Edits to an antibody Fv directed at the hydrogenase assembly protein HypC

The antibody Fv covered a largely nonpolar surface of the bacterial hydrogenase assembly protein HypC, formed by its N-terminus, neighbouring strands and loops, and one face of its C-terminal helix. All structures and effects described here were computed, not measured experimentally.

Target sequence: MCLAYPGKIKKIKGDKAMVDFSGIVKEVNISLAKVKAGDYVIVHAGFAIQKMTKEDAWAAIDLFAKN

Starting Fv: VH: QVQLVQSGAEVKKPGSSVKVSCKASGGNFYFSEIGWVRQAPGQGLEWVGSVIVILDKTNYARKFQGRVTITADKSSNIAYMELTSLRFEDTAVYYCARHEKSPPSSSSGLDSVYIGVWGQGTTVTVSS VL: QSALTQPPSASGSPGQSVTISCTGTYNDVEYTGPISWYQQHAGKVPKLMIFEVSKRASGVPDRFSGSKSGNTASLTVSGLQAEDEADYYCSSYDIKKLSTVFGGGTKLTVL

Computed backbone of the complex, before any changes:
């Protein structure tokens, strides 16, 4: 299933970052987006592809939890 | 089960526009990527473009840039493809498609992104 | 510019094996995902057969197999049956461009 889902950048190391997906932390490639720790991003296919606002990220997270 | 149901066949004149709909049922439309693929009579599959729904982020094949608009209605779970300035060579079956992904088998590989679900297709005929 | 090249046709007799190639030319190899394969019978909707180079989609018989060597992916159909007569397309996804590429397709004829 293809899922474009928001996460919060935690720790950056080179072209990789640890990203928090509502308590589950995974390594994500950030070479395609300019991001910093604390940013919310959409992760697609293992890459951060675009930043999003905290408000929009939490709206999406809340929507996913209801489903 | 994810299903994609498309609008019915269209017959259009050159220079006009067509808008094809694709209603998704099942699955998580908001968190998906919906693509559009066409096939002219006797020809192969041709990618037109796609939308990543959560971002309203579209990408179009260069051939269609400027003539195609792909949209998604998050509240109704319907994606649309509109093609303008129709030509005879736009006669084709237009499919919507839901992308899926799987994580790589190795830690250094890329995610596999592929089409798991196809709509039934919409025949668009451009004829004078 | 990424492109996937397939032979326009392939053929075999019932019970034999046929291999269809898909050779890629990629600008950004590190952003190009694994090959998938689709089967399309005449007048029908395409159907996913193989993803991640070699994984079979649900319900696909194990006589369909995928592999890769270098920039060439292969779909092998063993124990060829009449219903395998169809067009076959390879495809890849470019995560940098967020785009899908299809090969030109291969018409498989069962003799």
């Amino acid at each position: 299933m293809c899922l474009a889902y928001p996460g919060k950048i935690k720790k950056i190391k080179g072209d990789k970052a640890m990203v928090d997906f509502s308590g589950i932390v995974k390594e994500v490639n950030i070479s395609l987006a300019k991001v910093k720790a604390g940013d919310y991003v959409i992760v697609h296919a293992g890459f951060a592809i675009q930043k999003m606002t905290k408000e929009d990220a939490w709206a999406a997270i809340d929507l996913f939890a209801k489903n | 089960q994810v299903q994609l149901v498309q609008s019915g066949a269209e017959v259009k004149k050159p220079g006009s526009s067509v808008k094809v709909s694709c209603k998704a049922s099942g699955g998580n439309f908001y968190f998906s990527e919906i693509g559009w693929v066409r096939q002219a009579p006797g020809q192969g599959l041709e990618w037109v473009g796609s939308v990543i729904v959560i971002l309203d982020k579209t990408n179009y094949a260069r051939k269609f840039q400027g003539r195609v608009t792909i949209t998604a209605d998050k509240s109704s779970n319907i994606a649309y493809m509109e093609l303008t300035s129709l030509r005879f060579e736009d006669t084709a079956v237009y499919y919507c498609a839901r992308h899926e992904k799987s994580p790589p088998s190795s830690s250094s590989g890329l995610d596999s992104v592929y089409i798991g679900v196809w709509g039934q297709g919409t025949t668009v005929t451009v004829s004078s | 510019q990424s492109a996937l090249t397939q032979p326009p046709s392939a053929s075999g007799s019932p019970g034999q094996s046929v291999t269809i190639s898909c050779t890629g030319t990629y600008n950004d190899v590190e952003y190009t995902g694994p090959i998938s394969w689709y089967q399309q019978h005449a007048g029908k909707v395409p159907k996913l057969m193989i993803f991640e180079v070699s994984k079979r989609a649900s319900g696909v018989p194990d006589r369909f197999s995928g592999s890769k060597s270098g920039n060439t992916a292969s779909l092998t159909v063993s124990g060829l049956q009449a219903e395998d007569e169809a067009d076959y397309y390879c495809s890849s996804y470019d995560i940098k461009k967020l785009s899908t590429v299809f090969g030109g397709g291969t018409k498989l004829t069962v003799l």

Residues were numbered sequentially along each chain. Each trial was made from, and compared with, the best design so far, termed the baseline.

Trial 1. Heavy-chain N28->R was predicted to leave binding essentially unchanged and was not kept. In CDR-H1, the asparagine had only grazed target F64 and N67. The arginine lay against both and hydrogen-bonded to the N67 backbone, but this closer engagement of the target's C-terminus brought no evident gain.

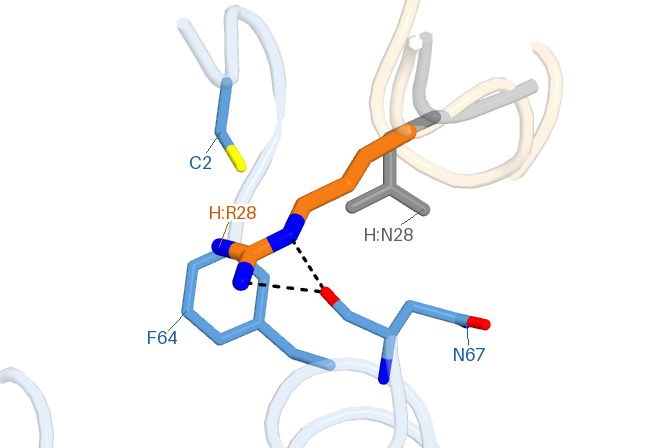
Heavy-chain N28->R with target C2, F64 and N67, showing the old side chain in gray, the new one in orange and the target residues in blue. Here and below, any dashes link polar atoms that lie close in one sampled model; the text goes by what most predictions agree on, which may be fewer bonds.

Trial 2. Light-chain Y93->R was predicted to impair binding severely and was discarded. This CDR-L3 tyrosine had rested against target H44 and hydrogen-bonded to it. The variant could not be placed reliably on the target, so its contacts were unknown. A flexible cation was probably a poor substitute for a phenol ring beside the histidine.

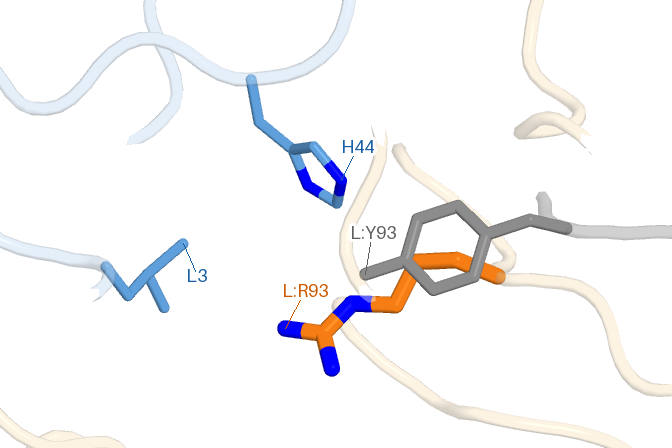
Light-chain Y93->R with target L3 and H44.

Trial 3. For heavy-chain H99->Y, the predicted effect was positive, and the variant became the baseline. The CDR-H3 histidine had brushed target C2, and the tyrosine made similarly faint contact with target L3. These marginal contacts did not explain the gain.

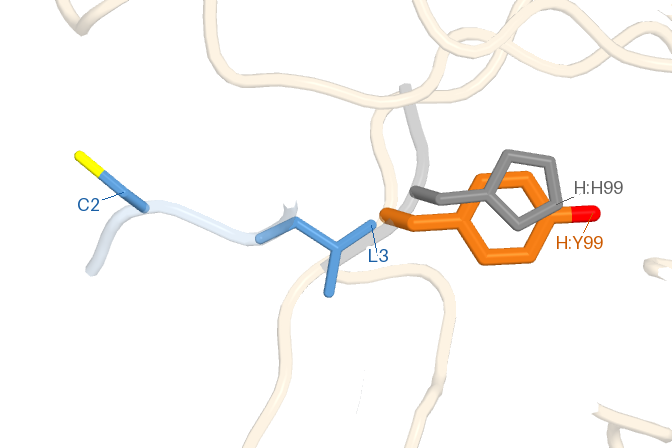
Heavy-chain H99->Y with target C2 and L3.

Trial 4. Heavy-chain F31->N/D111->G had a strongly negative predicted effect and was dropped. In CDR-H1, F31 had nestled among target C2, Y5, A60 and F64, its backbone hydrogen-bonded to that of target L3 and A4. In CDR-H3, D111 had touched target A45 and hydrogen-bonded to the G46 backbone. No dependable model of the new complex emerged. Lost aromatic burial or a looser loop could have been responsible, but the edits were not separated.

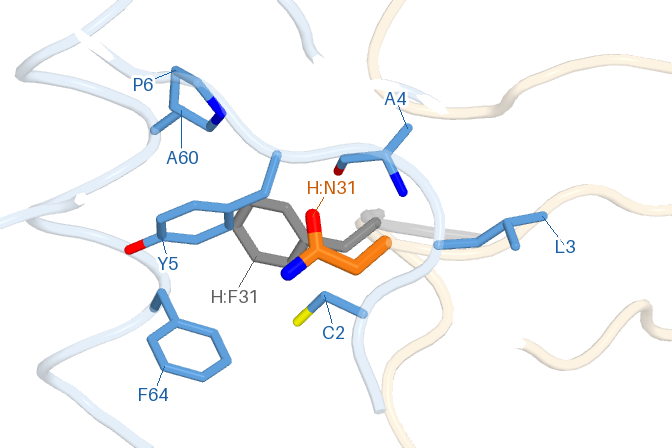
Heavy-chain F31->N, superimposed on the baseline pose, with target residues including C2, Y5, A60 and F64.

Trial 5. Heavy-chain I54->L was predicted to impair binding greatly, and the baseline stood. The CDR-H2 isoleucine had contacted target I42, whereas leucine reached both I42 and A60. The contacts therefore did not account for the loss, although isoleucine's β-branched shape may have suited the loop better.

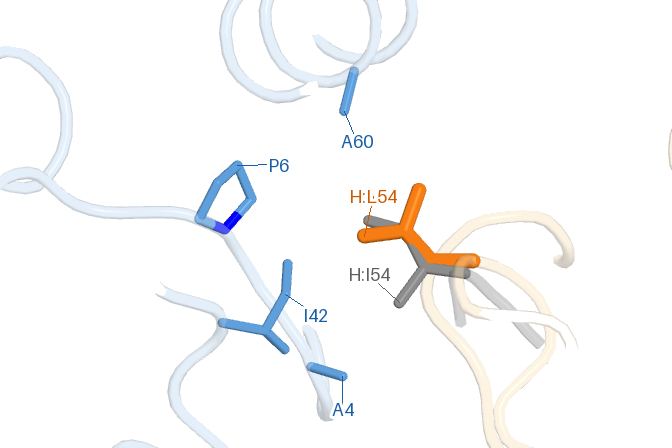
Heavy-chain I54->L with target A4, P6, I42 and A60.

Trial 6. Heavy-chain K101->E was predicted to improve binding and was carried forward. The CDR-H3 lysine had leaned on target L3, while the glutamate formed a hydrogen bond to the backbone of target A45. A carboxylate can accept a bond from a backbone amide, as lysine's ammonium group cannot, and may also have been better suited to the vicinity of the target's N-terminus.

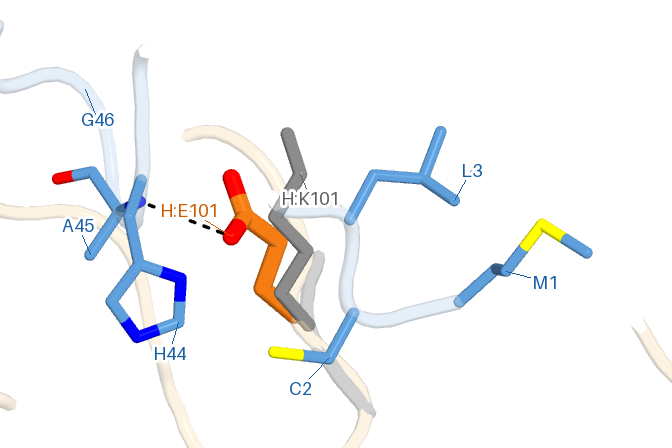
Heavy-chain K101->E with target residues including M1, L3, H44 and A45.

Trial 7. The predicted effect of heavy-chain N28->R/D111->F was positive, and both edits entered the baseline. The arginine retained contact with target F64 and added a hydrogen bond to the N67 backbone. The aspartate had lain against target A45, whereas the phenylalanine covered A45 and G46. Elsewhere, heavy-chain I54 gained contact with target M52, and heavy-chain V113 drew back from A45. Since N28->R alone had been neutral on an earlier baseline, the ring lying over these small residues was the likelier source of the gain, although it was not tested alone.

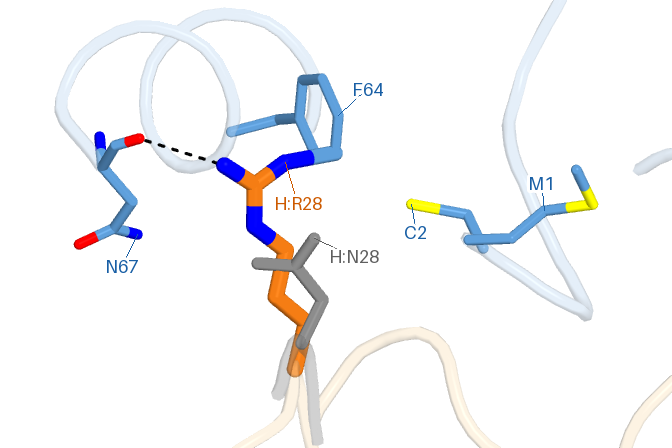
Heavy-chain N28->R with target M1, C2, F64 and N67.

Trial 8. With heavy-chain R28->L/R98->F, the predicted effect was neutral, and neither edit was adopted. The leucine still met target F64 but gave up the hydrogen bond to N67. At the base of CDR-H3, R98 had only skimmed target M1, and the phenylalanine found no lasting partner on the target. Unless the edits offset each other, neither arginine appeared to contribute much.

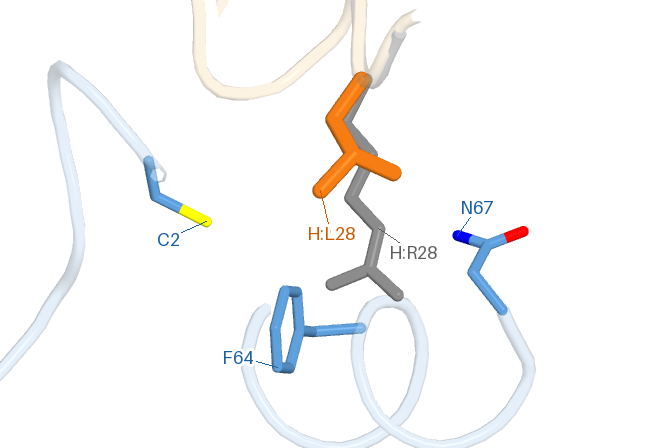
Heavy-chain R28->L with target C2, F64 and N67.

Trial 9. Heavy-chain I54->L/light-chain Y31->H was predicted to impair binding and was set aside. The leucine held target I42 but lost M52. In CDR-L1, the histidine stayed against target L32 and F47 but lacked the tyrosine's hydrogen bond to target S31, perhaps because of its shorter reach. Heavy-chain Y30 and L55 also parted from target A60 and I49, respectively. As I54->L alone had already been unfavorable, the cost of the histidine remained uncertain.

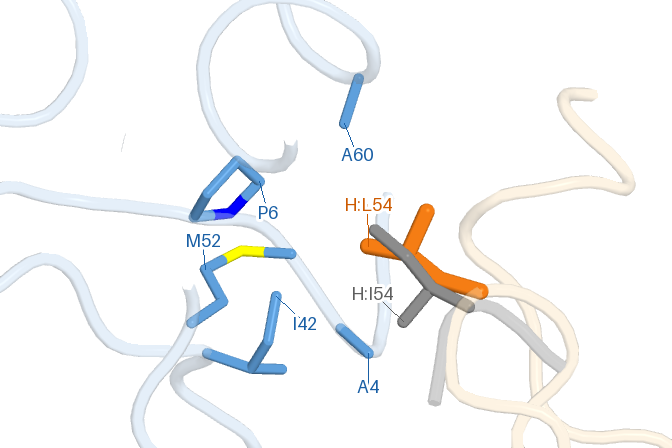
Heavy-chain I54->L with target residues including I42, M52 and A60.

Trial 10. For heavy-chain E101->K/L110->G, the predicted effect was sharply negative, and the baseline was retained. The lysine lost the glutamate's bond to the target A45 backbone, yet hydrogen-bonded to target H44 and the backbone of C2 and L3. The glycine removed the CDR-H3 leucine's contact with target F47, and heavy-chain F111 shifted from target G46 to F47. The added polar contacts evidently did not compensate. Both reversing an earlier gain and removing a hydrophobic side chain may have contributed.

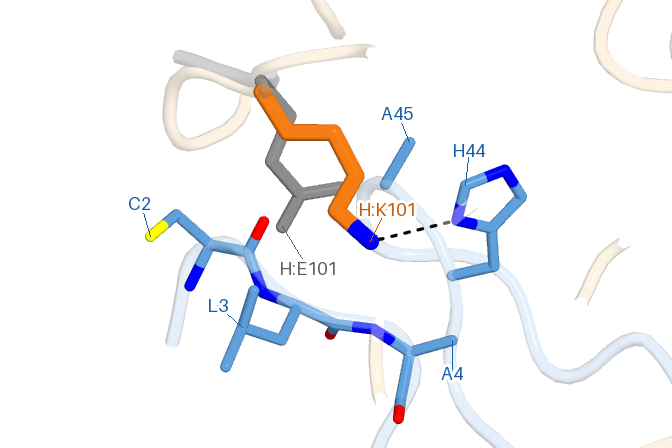
Heavy-chain E101->K with target C2, L3, A4, H44 and A45.

Trial 11. Heavy-chain Y30->R was predicted to impair binding substantially and was not kept. The CDR-H1 tyrosine had lain across target A60 and L63, while the arginine scarcely reached L63. Heavy-chain R28 picked up a contact with target C2, but the nonpolar helix face apparently favored a broad ring over a flexible, charged chain.

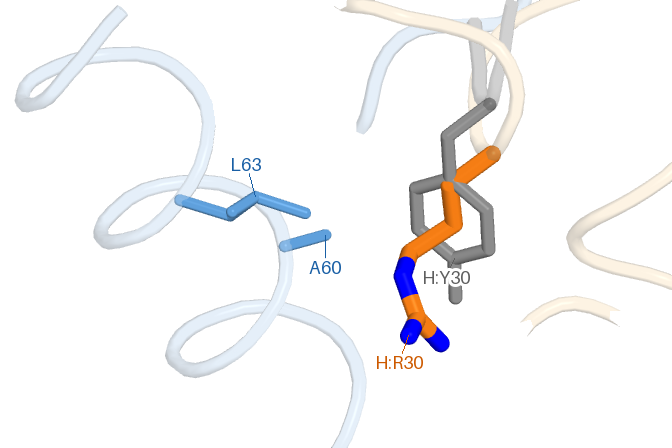
Heavy-chain Y30->R with target A60 and L63.

Trial 12. Heavy-chain I52->P had a negative predicted effect and was discarded. The CDR-H2 isoleucine had sat against target H44, which the proline hardly touched, although heavy-chain I54 gained contact with target A4. Proline probably lacked the necessary reach and may also have strained the backbone.

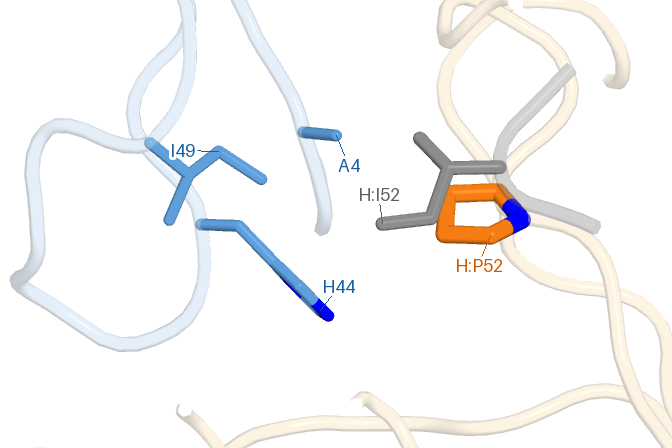
Heavy-chain I52->P with target A4, H44 and I49.

Trial 13. Heavy-chain I54->L, made alone on the current baseline, was predicted to impair binding and was again rejected. Contact with target I42 persisted, while M52 was exchanged for A60. Leucine had also fared badly in trial 5, when there was no M52 contact to lose, so side-chain shape was the more consistent explanation.

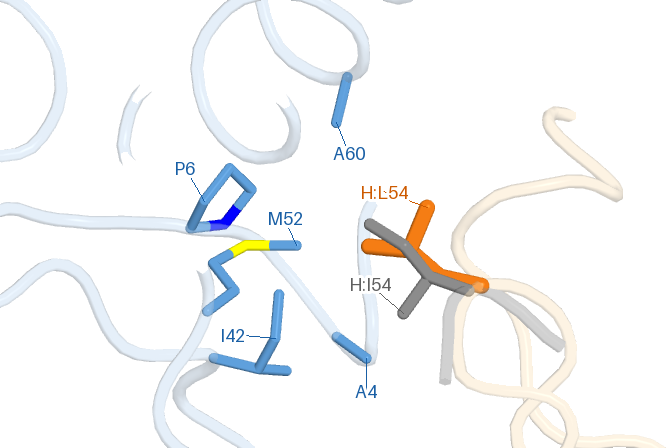
Heavy-chain I54->L with target A4, P6, I42, M52 and A60.

Trial 14. The predicted effect of heavy-chain F31->L was strongly negative, so the phenylalanine stayed. Leucine preserved the backbone hydrogen bonds and the contacts with target C2, Y5 and F64, but no longer reached A60. Heavy-chain I54 also lost target M52. Hydrophobicity alone seemed insufficient here, and the larger, flat ring probably filled the space between the target's N-terminal segment and helix more completely.

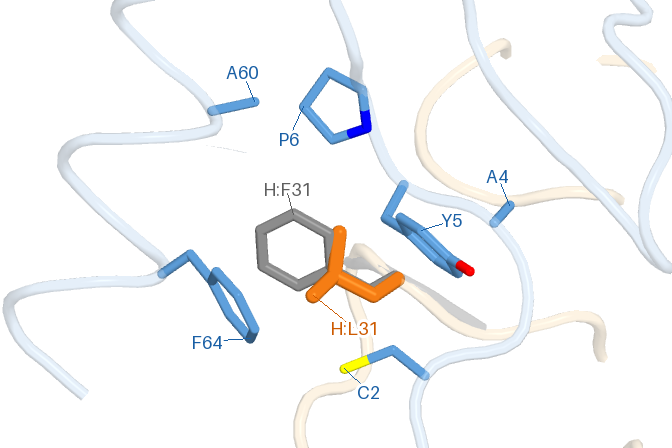
Heavy-chain F31->L with target residues including C2, Y5, A60 and F64.

Trial 15. Heavy-chain L55->H/V113->H was predicted to impair binding severely and was dropped. In CDR-H2, L55 had spanned target I42, I49 and Q50, whereas the histidine met I42 and M52. In CDR-H3, the faint contact of V113 with target A45 disappeared. Despite new contacts elsewhere, heavy-chain F31 lost its backbone hydrogen bonds and heavy-chain Y30 lost target A60. A polar ring on the isoleucine patch may have displaced the Fv, but neither edit was tested alone.

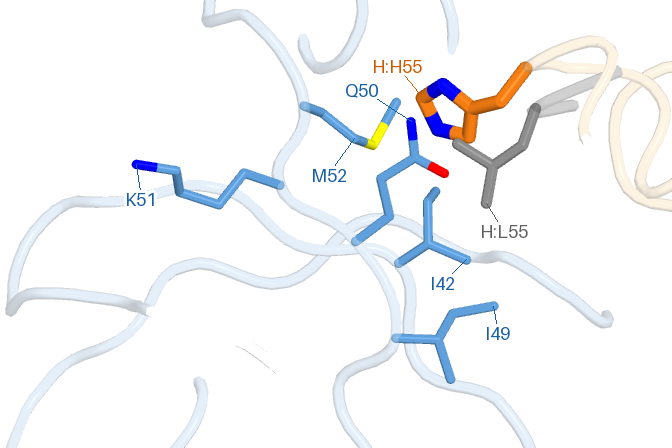
Heavy-chain L55->H with target I42, I49, Q50, K51 and M52.

Trial 16. Light-chain I95->F made no appreciable difference to predicted binding and was not adopted. Both side chains at this CDR-L3 position rested on target A45 and F47. Heavy-chain E101 and light-chain Y93 gained close contact with target A45 and H44, respectively. The site appeared to accept a larger hydrophobic residue without rewarding it.

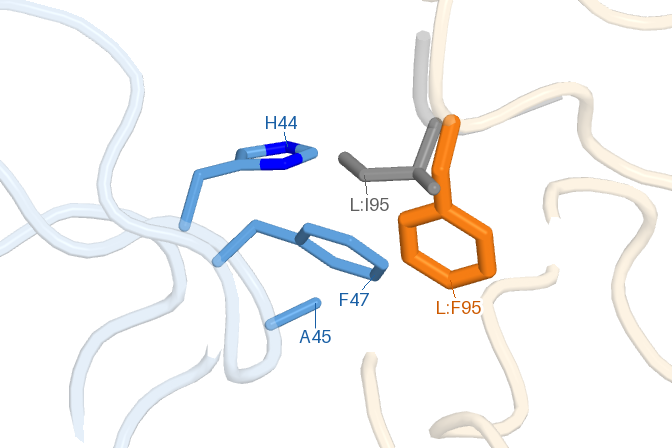
Light-chain I95->F with target H44, A45 and F47.

The best design overall was that of trial 7, carrying heavy-chain N28->R/H99->Y/K101->E/D111->F. Together, these edits were predicted to improve binding greatly over the starting Fv, and the interface was modelled with confidence.

Final Fv: VH: QVQLVQSGAEVKKPGSSVKVSCKASGGRFYFSEIGWVRQAPGQGLEWVGSVIVILDKTNYARKFQGRVTITADKSSNIAYMELTSLRFEDTAVYYCARYEESPPSSSSGLFSVYIGVWGQGTTVTVSS VL: QSALTQPPSASGSPGQSVTISCTGTYNDVEYTGPISWYQQHAGKVPKLMIFEVSKRASGVPDRFSGSKSGNTASLTVSGLQAEDEADYYCSSYDIKKLSTVFGGGTKLTVL

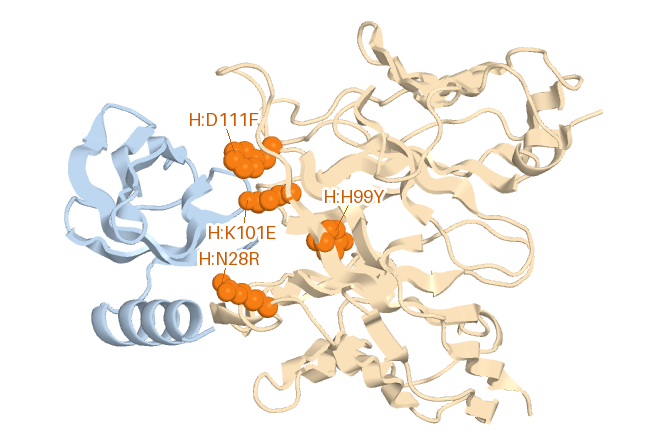
The final complex, with HypC in pale blue, the Fv in pale orange and side chains that differ from the start as orange spheres.

Against HypC, the predictions favored closely fitted hydrophobic side chains supported by well-placed hydrogen bonds. On the heavy chain, this meant aromatic Y30 and F31 against the target helix, I52 against target H44, and β-branched I54, probably together with aliphatic L55, around target I42. In CDR-H3, they favored tyrosine at 99, for unclear reasons, glutamate at 101 to engage the target A45 backbone, and probably a ring at 111 and a hydrophobic residue at 110 over target A45 to F47. On the light chain, they favored Y93 as the partner of target H44. Heavy-chain position 28 and light-chain position 95 were tolerant of the edits tried. The predictions argued against exchanging the interface tyrosines for arginine, shrinking heavy-chain F31, placing proline at heavy-chain 52, and even the conservative switch to leucine at heavy-chain 54.